The target was a bacterial YCII-related domain-containing protein.

Target sequence: MFVVLLKFIDRGKAAGVLAGHKAWLDEGFAEGRFLLAGSLAAGQGGTVFIHGLSEEDVERRVTADPFVAQGVVTAEIVKITPNRADARLDFLTK

Starting minibinder sequence: SIQEEIAEKAKEEFRKLIEKMMLFGALELIVDALSKLDKEMKIKLIEDFIEITREVMAEDPEKKGVGEDMLIILEDLLEEVKQ

The two are predicted to dock like this:
């Protein structure tokens, strides 16, 4: 699985692509690939948890986010191999 | 009206998100709420979000950074909707 950190670098570009970013989130959740989206502390950005894709596919998916493509945020992709999970999330350890 | 009810609920939720410094969550709320409103109600709601943001910043200095970031986005969005 992957944790993606999206950190602001140009907030002035956000308004023009805001709807596109939300559509990107909606698509990822609808496909069952996004598990969680959240806000980073102090308004620094957001995070998305991604499952069921290769690292190459995750890189392509993240680059397609309008926030990333238009330079609103930078993206850091952290690969995680889950060792232990709550019963509600144990599908991540398979 | 239905649109006025949508706007009032959105304002209540927006304040909670800004008070928690949940900028990305607030951005999603903005898009969702505006998608349900006509142009005049969009403008009014964005202006209300700006006012709420300024109120939260005035009440809590720790929210000033998140508030300033939100104001940048909201003011640009307001200009776009007015066009």
């Amino acid at each position: 699985m992957f944790v993606v950190l999206l950190k602001f670098i140009d907030r002035g570009k956000a308004a023009g692509v805001l709807a596109g970013h939300k559509a990107w989130l909606d698509e990822g959740f609808a496909e069952g690939r996004f598990l969680l989206a959240g806000s980073l502390a102090a308004g620094q950005g957001g995070t998305v948890f991604i499952h069921g894709l290769s690292e190459e596919d995750v890189e392509r998916r993240v680059t397609a986010d309008p926030f990333v493509a238009q330079g609103v945020v930078t993206a850091e992709i952290v690969k995680i191999t889950p060792n232990r999970a709550d019963a509600r999330l144990d599908f991540l350890t398979k | 009206s239905i649109q006025e009810e949508i706007a009032e609920k959105a304002k209540e939720e927006f304040r909670k998100l800004i008070e928690k410094m949940m900028l990305f969550g607030a951005l999603e709320l903005i898009v969702d709420a505006l998608s349900k409103l006509d142009k005049e109600m969009k403008i009014k709601l964005i202006e209300d979000f700006i006012e709420i943001t300024r109120e939260v910043m005035a009440e809590d200095p720790e929210k000033k950074g998140v508030g300033e970031d939100m104001l940048i986005i909201l003011e640009d969005l307001l200009e776009e909707v007015k066009q």

All structures and changes in binding were computed, not measured.

## Design 1: D32Y/I73T/E80T

In the starting binder, Asp32 grazed the target's Lys22, Ile73 rested on its Ala14, and Glu80 lay against its Ala15 while hydrogen-bonding to the Gly16 backbone. The D32Y/I73T/E80T variant was predicted to bind far worse than the start and was discarded. It could not be placed reliably on the target, and the loss could not be assigned to any one replacement.

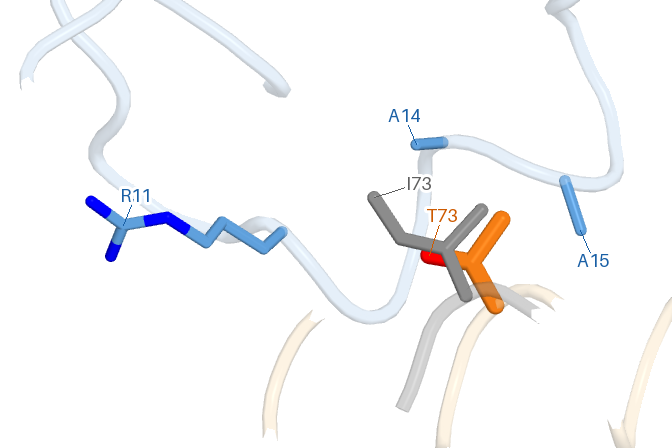
I73T near target Arg11, Ala14 and Ala15, with the old side chain in gray, the new one in orange and target residues in blue. These views use one predicted model apiece and draw its polar contacts as dashes; only those that persist from model to model count as bonds in the text.

## Design 2: V31K

V31K replaced a valine in the binder's second helix that sat against target Leu18, Ala19 and Lys22. Predicted affinity fell sharply relative to the start. No dependable bound structure emerged, probably because the lysine brought a charge onto a nonpolar patch and close to the target's own positive Lys22.

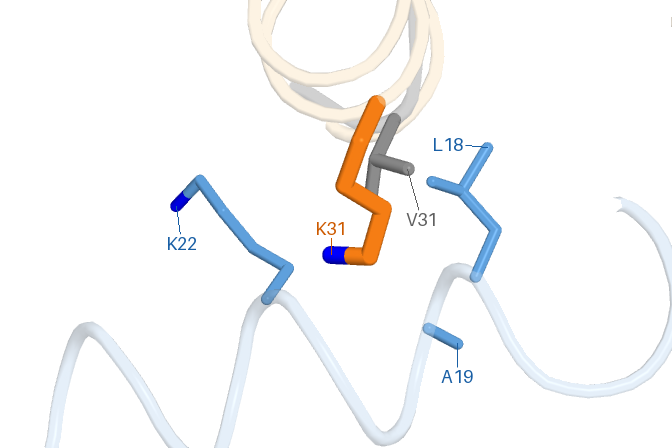
V31K with target Leu18, Ala19 and Lys22.

## Design 3: L27E

One helical turn away, binder Leu27 touched target Leu18 and Phe67. For binding, L27E was predicted to be highly detrimental, so the start remained the best design so far. The binder's placement was again uncertain. Burying a carboxylate between hydrophobic side chains strips away its water without compensation, which likely explained the loss.

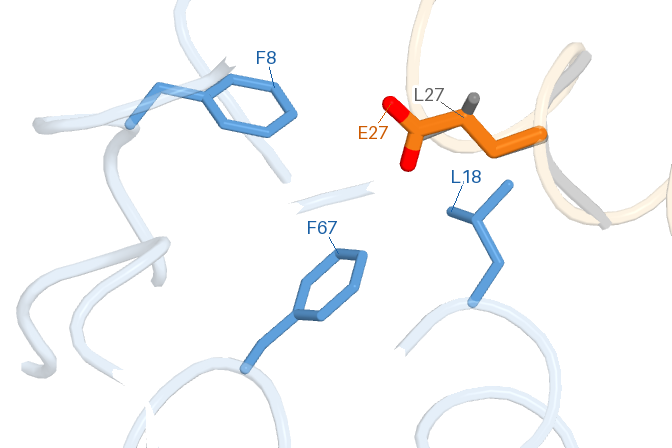
L27E with target Phe8, Leu18 and Phe67.

## Design 4: L23F/F24I/I73V

Binder Leu23 contacted target Phe8 and Gly43, and binder Ile73 contacted target Ala14. The binder's Phe24 nestled among target Leu6, Phe8, Ser39, Gly45, Gly46 and Phe67, with a backbone hydrogen bond to Ser39. The L23F/F24I/I73V variant was expected to bind far worse than the start. No convincing complex was found. Since all three positions stayed hydrophobic, shape probably mattered at one or more of them.

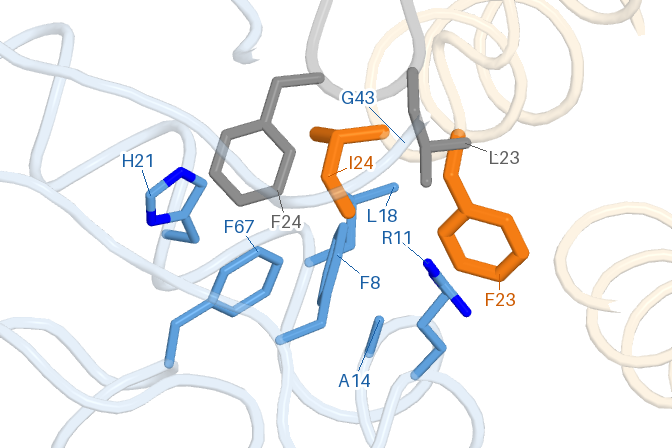
F24I and L23F amid target residues including Phe8, Gly43 and Phe67.

## Design 5: S35A/E80L

S35A/E80L changed binder Ser35, which had no lasting target contact, and Glu80, which met target Ala15 and the Gly16 backbone. Predicted affinity increased over the start, making this the best design so far. Leu80 gave up the hydrogen bond but stayed against target Ala15, and binder Asp32 gained a salt bridge to target Lys22. Leucine plausibly suited the alanine's methyl group better than glutamate had, although Ala35 may also have helped by stabilizing its helix.

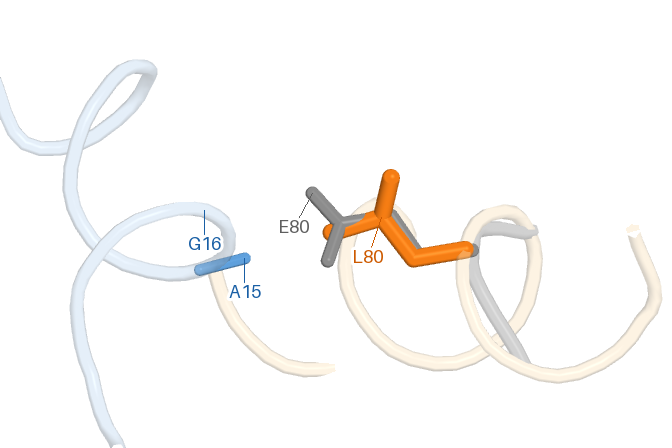
E80L with target Ala15 and Gly16.

## Design 6: D69S

Asp69, in the binder's fourth helix, leaned on target Arg11 and formed a salt bridge with it. D69S was computed to be beneficial and was carried forward with S35A/E80L. Ser69 hydrogen-bonded to the target's Arg11 and Gly43 backbone. Binder Leu23 gained a backbone hydrogen bond to target Ser39, and binder Ile73 reached target Phe8, while binder Met21, Met22 and Phe24 lost some packing. The smaller side chain may have let the binder settle into a position worth more than the salt bridge.

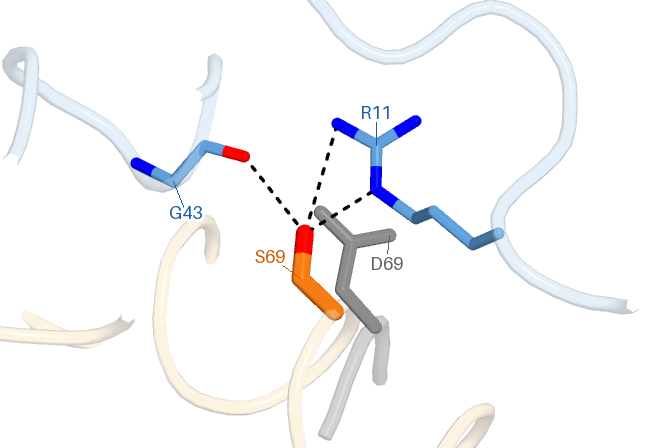
D69S with target Arg11 and Gly43.

## Design 7: E28I

Binder Glu28 lay against target Lys22 and Leu25, near the like charge of Asp26. The E28I variant was predicted to bind far worse than design 6. Ile28 kept both packing partners, but the hydrogen bonds from binder Leu23 to target Ser39 and from binder Ser69 to target Gly43 disappeared, and binder Leu27 left target Phe67. Despite the nearby negative charge, glutamate may have helped orient the binder, perhaps through attraction to target Lys22.

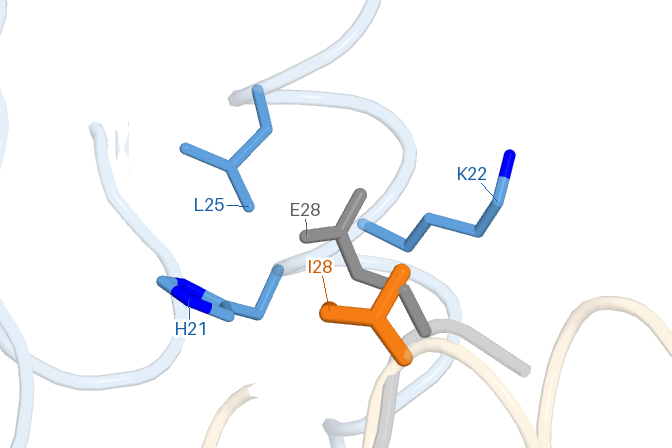
E28I with target His21, Lys22 and Leu25.

## Design 8: G25H/E28G

G25H/E28G enlarged binder Gly25, which skimmed target Ser39, and removed the Glu28 side chain from its place against target Lys22 and Leu25. Modelled affinity decreased relative to design 6. His25 added little contact, and Gly28 lost target Leu25 and scarcely reached Lys22. Lost packing and glycine's tendency to loosen helices were plausible causes, though the histidine could have contributed.

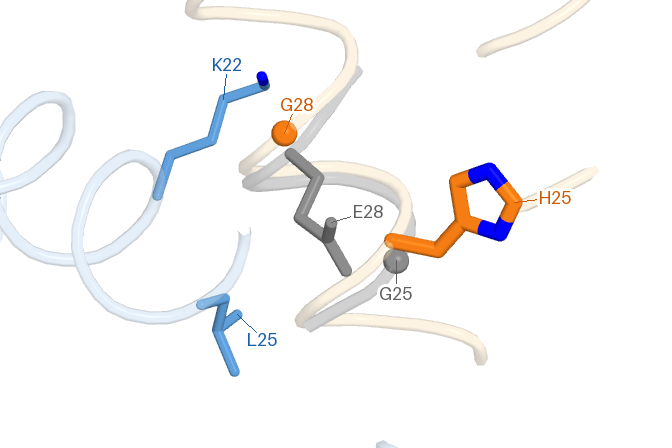
E28G and G25H with target Lys22 and Leu25.

## Design 9: M21G/L27M/V66A

The binder's loop residue Met21 brushed target Ser39, its Leu27 met target Leu18 and Phe67, and its Val66 rested on target Ala42. M21G/L27M/V66A was predicted to be roughly neutral, and design 6 was retained. Met27 kept both of leucine's partners, whereas Gly21 and Ala66 made only glancing contacts. Methionine thus seemed an acceptable substitute, although gains and losses might have cancelled.

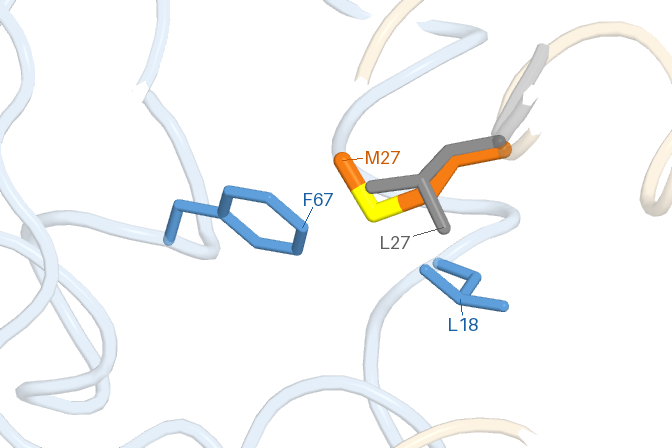
L27M with target Leu18 and Phe67.

## Design 10: L27I/E28I/G65E

Binder Leu27 adjoined target Leu18 and Phe67, Glu28 adjoined target Lys22 and Leu25, and Gly65 lightly touched target Ala42 and Gly43. The L27I/E28I/G65E variant was expected to bind worse than design 6. Both isoleucines preserved the local packing, while Glu65 found no stable partner. The same two hydrogen bonds vanished as in design 7, suggesting that the shared E28I was at least partly responsible.

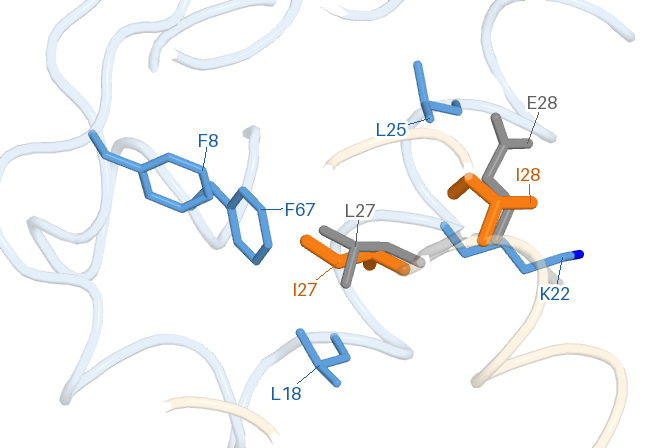
E28I and L27I with target Phe8, Leu18, Lys22, Leu25 and Phe67.

## Design 11: F24Y/G25Q/L80F

F24Y/G25Q/L80F altered the binder's Phe24, set among target Phe8, Gly45, Gly46 and Phe67, its Gly25, near target Ser39, and its Leu80, on target Ala15. Computed affinity dropped far below that of design 6. Tyr24 hydrogen-bonded to target His21 but left Phe8 and Phe67. Gln25 added little, and Phe80 extended to target Gly16. The tyrosine hydroxyl may have drawn the ring away from its aromatic partners, although F24Y was not tested alone.

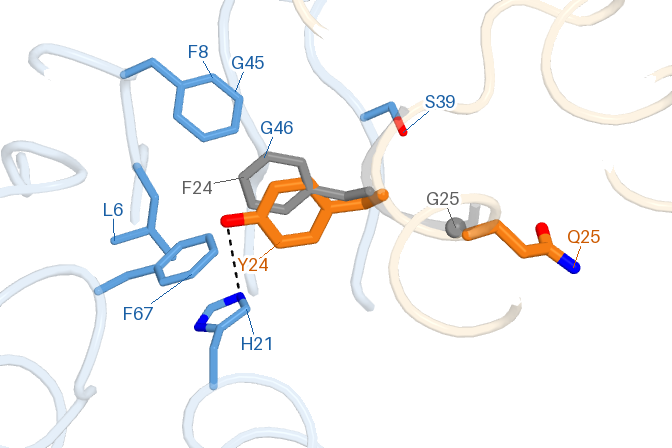
F24Y and G25Q amid target residues including Phe8, His21, Ser39 and Phe67.

## Design 12: M21G/M22R/L27M

Binder Met21 and Met22 only grazed target Ser39, while binder Leu27 sat on target Leu18 and Phe67. M21G/M22R/L27M was predicted to benefit binding and displaced design 6 as the best design so far. The new residues made much the same contacts as the old. Elsewhere, binder Phe24, Asp32 and Ile73 gained packing against target His21, Lys22 and Leu18, respectively, though Ile73 left target Phe8. Design 9 had shared M21G/L27M without a gain, so adding Arg22, keeping Val66, or both probably made the difference.

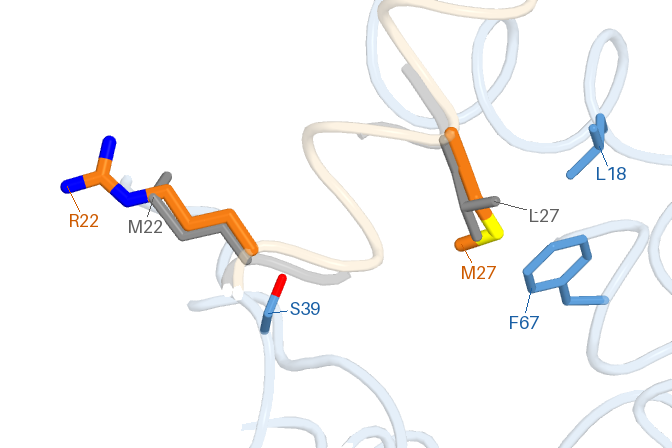
L27M and M22R with target Leu18, Ser39 and Phe67.

## Design 13: K16E/E47K/R54K

Lys16, in the binder's first helix, and Glu47 and Arg54, in its third, had no persistent contact with the target. The K16E/E47K/R54K variant was predicted to bind about as well as design 12 and was not kept. The new side chains also stayed off the interface, which probably explained why two charge reversals mattered so little.

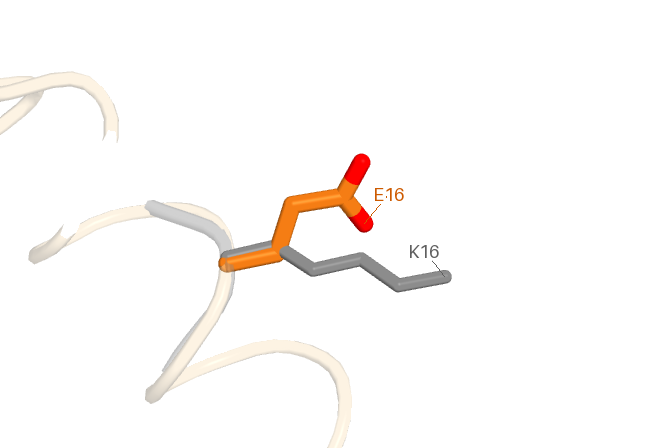
K16E, with no target residue near enough to be drawn.

## Design 14: E47K

E47K alone reversed the charge of binder Glu47, which lay outside the interface. Predicted affinity roughly matched that of design 12, which was retained. Lys47 did not engage the target either, consistent with a position that contributed little.

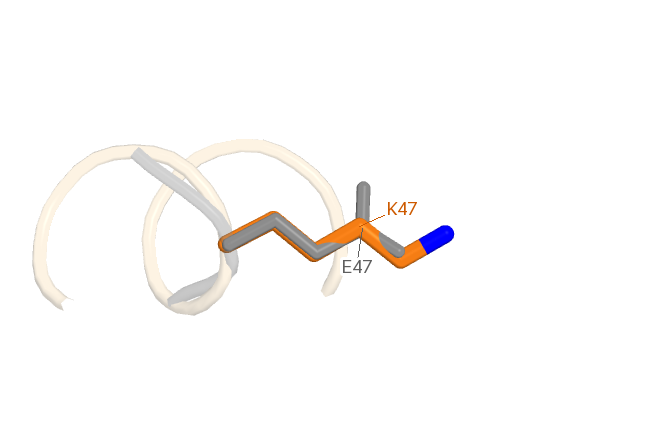
E47K, with no target residue close enough to show.

## Design 15: D32W/S69D/L80F

Binder Asp32 formed a salt bridge with target Lys22, Ser69 hydrogen-bonded to target Arg11 and Gly43, and Leu80 covered target Ala15. In the prediction, D32W/S69D/L80F was strongly detrimental relative to design 12. Trp32 hardly reached the lysine, and Phe80 had no stable contact. Asp69 regained its salt bridge to target Arg11 but lost the bond to Gly43. Undoing the favorable D69S probably accounted for some of the loss, and the two bulky rings may have added to it.

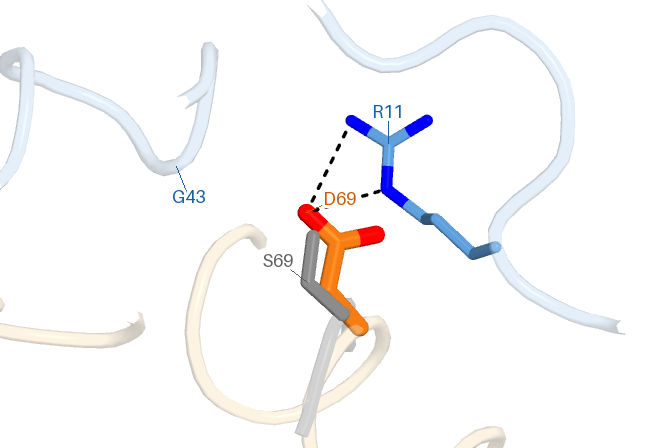
S69D with target Arg11 and Gly43.

## Design 16: E28Y/V31E/L80H

Binder Glu28 touched target Lys22 and Leu25, Val31 touched target Leu18, Ala19 and Lys22, and Leu80 touched target Ala15. The E28Y/V31E/L80H variant was computed to bind far worse than design 12. Tyr28 hydrogen-bonded to target His21 but left Lys22, Glu31 kept valine's neighbors, and His80 disengaged. Together with V31K, this suggested that position 31 tolerated neither charge, although the other replacements could also have been costly.

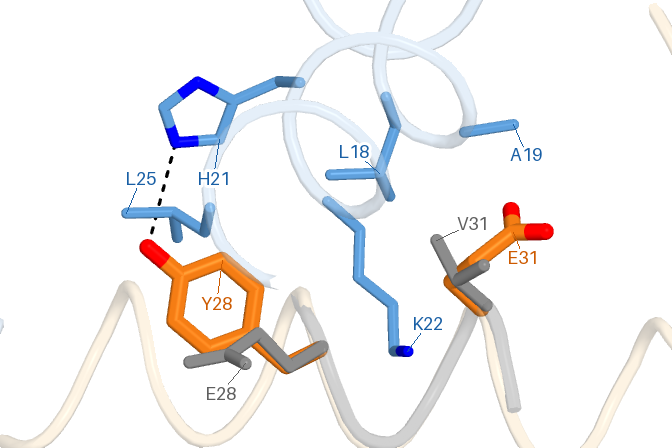
E28Y and V31E with target Leu18, Ala19, His21, Lys22 and Leu25.

## Design 17: I72D

I72D replaced a binder isoleucine that lay against target Arg11. Predicted affinity decreased relative to design 12. Asp72 made only slight contact with the arginine and formed no salt bridge. The short acidic side chain apparently sacrificed useful packing without achieving the geometry needed to pair the charges.

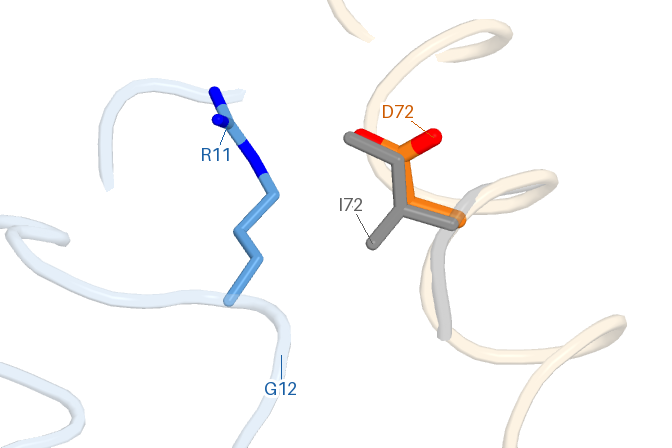
I72D with target Arg11 and Gly12.

## Design 18: K9E/K16E

Lys9 and Lys16, in the binder's first helix, made no sustained target contact. K9E/K16E was expected to be about neutral for binding, and design 12 stayed the best design so far. Neither glutamate engaged the target, so the shift in charge was probably too remote to matter.

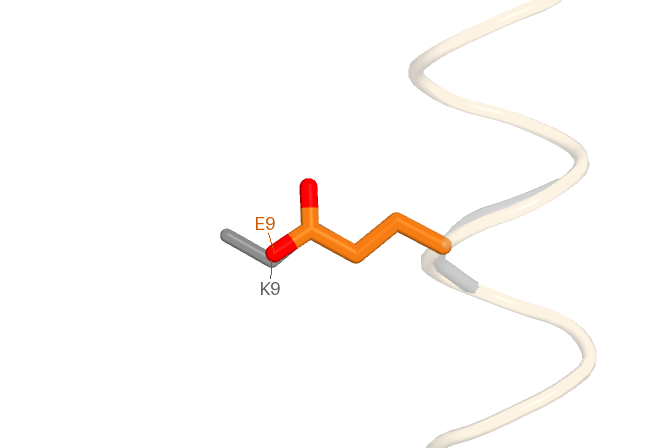
K9E, with no target residue within drawing range.

## Design 19: E28A/S69Q/I72D

Binder Glu28 met target Lys22 and Leu25, Ser69 bonded to target Arg11 and Gly43, and Ile72 rested on the same arginine. The E28A/S69Q/I72D variant was predicted to bind far worse than design 12. Gln69 kept both hydrogen bonds, but Ala28 lost target Leu25, Asp72 lost target Arg11, and binder Ile73 left target Leu18. Because I72D alone had cost less, E28A, S69Q or both probably deepened the loss.

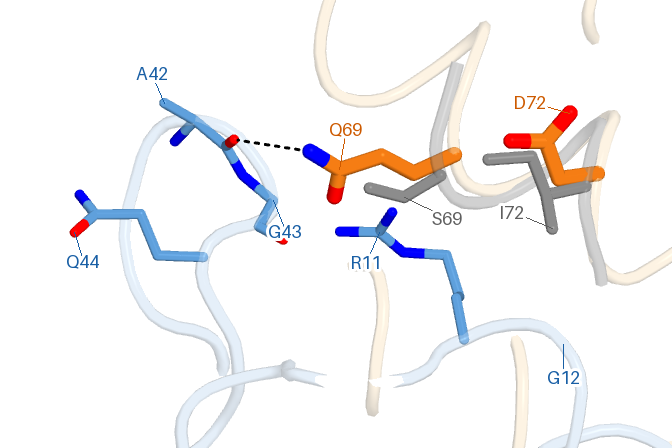
S69Q and I72D amid target residues including Arg11, Ala42 and Gly43.

## The resulting binder

Design 12 was the best overall. It carried M21G/M22R/L27M/S35A/D69S/E80L and was predicted to bind far better than the start, with a confidently modelled interface.

Final sequence: SIQEEIAEKAKEEFRKLIEKGRLFGAMELIVDALAKLDKEMKIKLIEDFIEITREVMAEDPEKKGVGESMLIILEDLLELVKQ

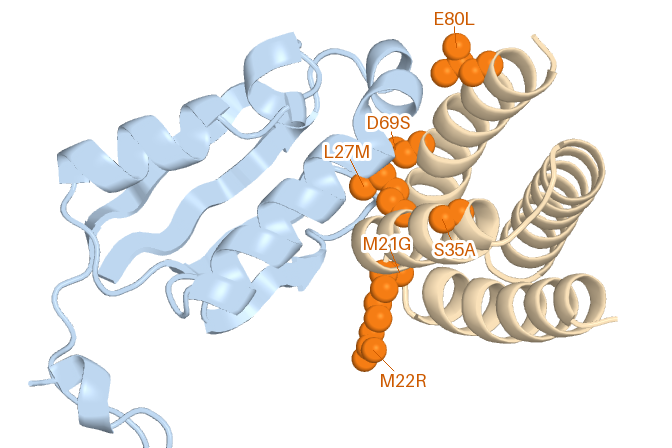
The whole final complex, with the target in pale blue, the binder in pale orange and side chains that differ from the start as orange spheres.

## What the predictions favored

The predictions favored a closely fitted hydrophobic face on the binder's second helix. Leu23 and Phe24 lay against target Phe8 and made backbone hydrogen bonds to target Ser39. Leucine or methionine at binder position 27 covered target Leu18 and Phe67, and Val31 covered target Leu18 and Ala19. Beside this face, the binder's acidic Glu28 and Asp32 met target Lys22.

On the binder's fourth helix, the preferred residue at position 69 was a small, neutral serine, hydrogen-bonded to target Arg11 and Gly43. Aliphatic side chains completed that surface: Val66 on target Ala42, Ile72 on target Arg11, Ile73 on target Ala14 and Leu18, and Leu77 and Leu80 on target Ala15.

Single replacements argued against burying charge at binder positions 27 and 31, exchanging Glu28 for isoleucine, or placing aspartate at 69 or 72 merely because a target arginine was near. Replacing Phe24 or putting a ring at position 80 also appeared unfavorable, although these were tried only alongside other changes. The charge reversals tested on the first and third helices left predicted binding about the same.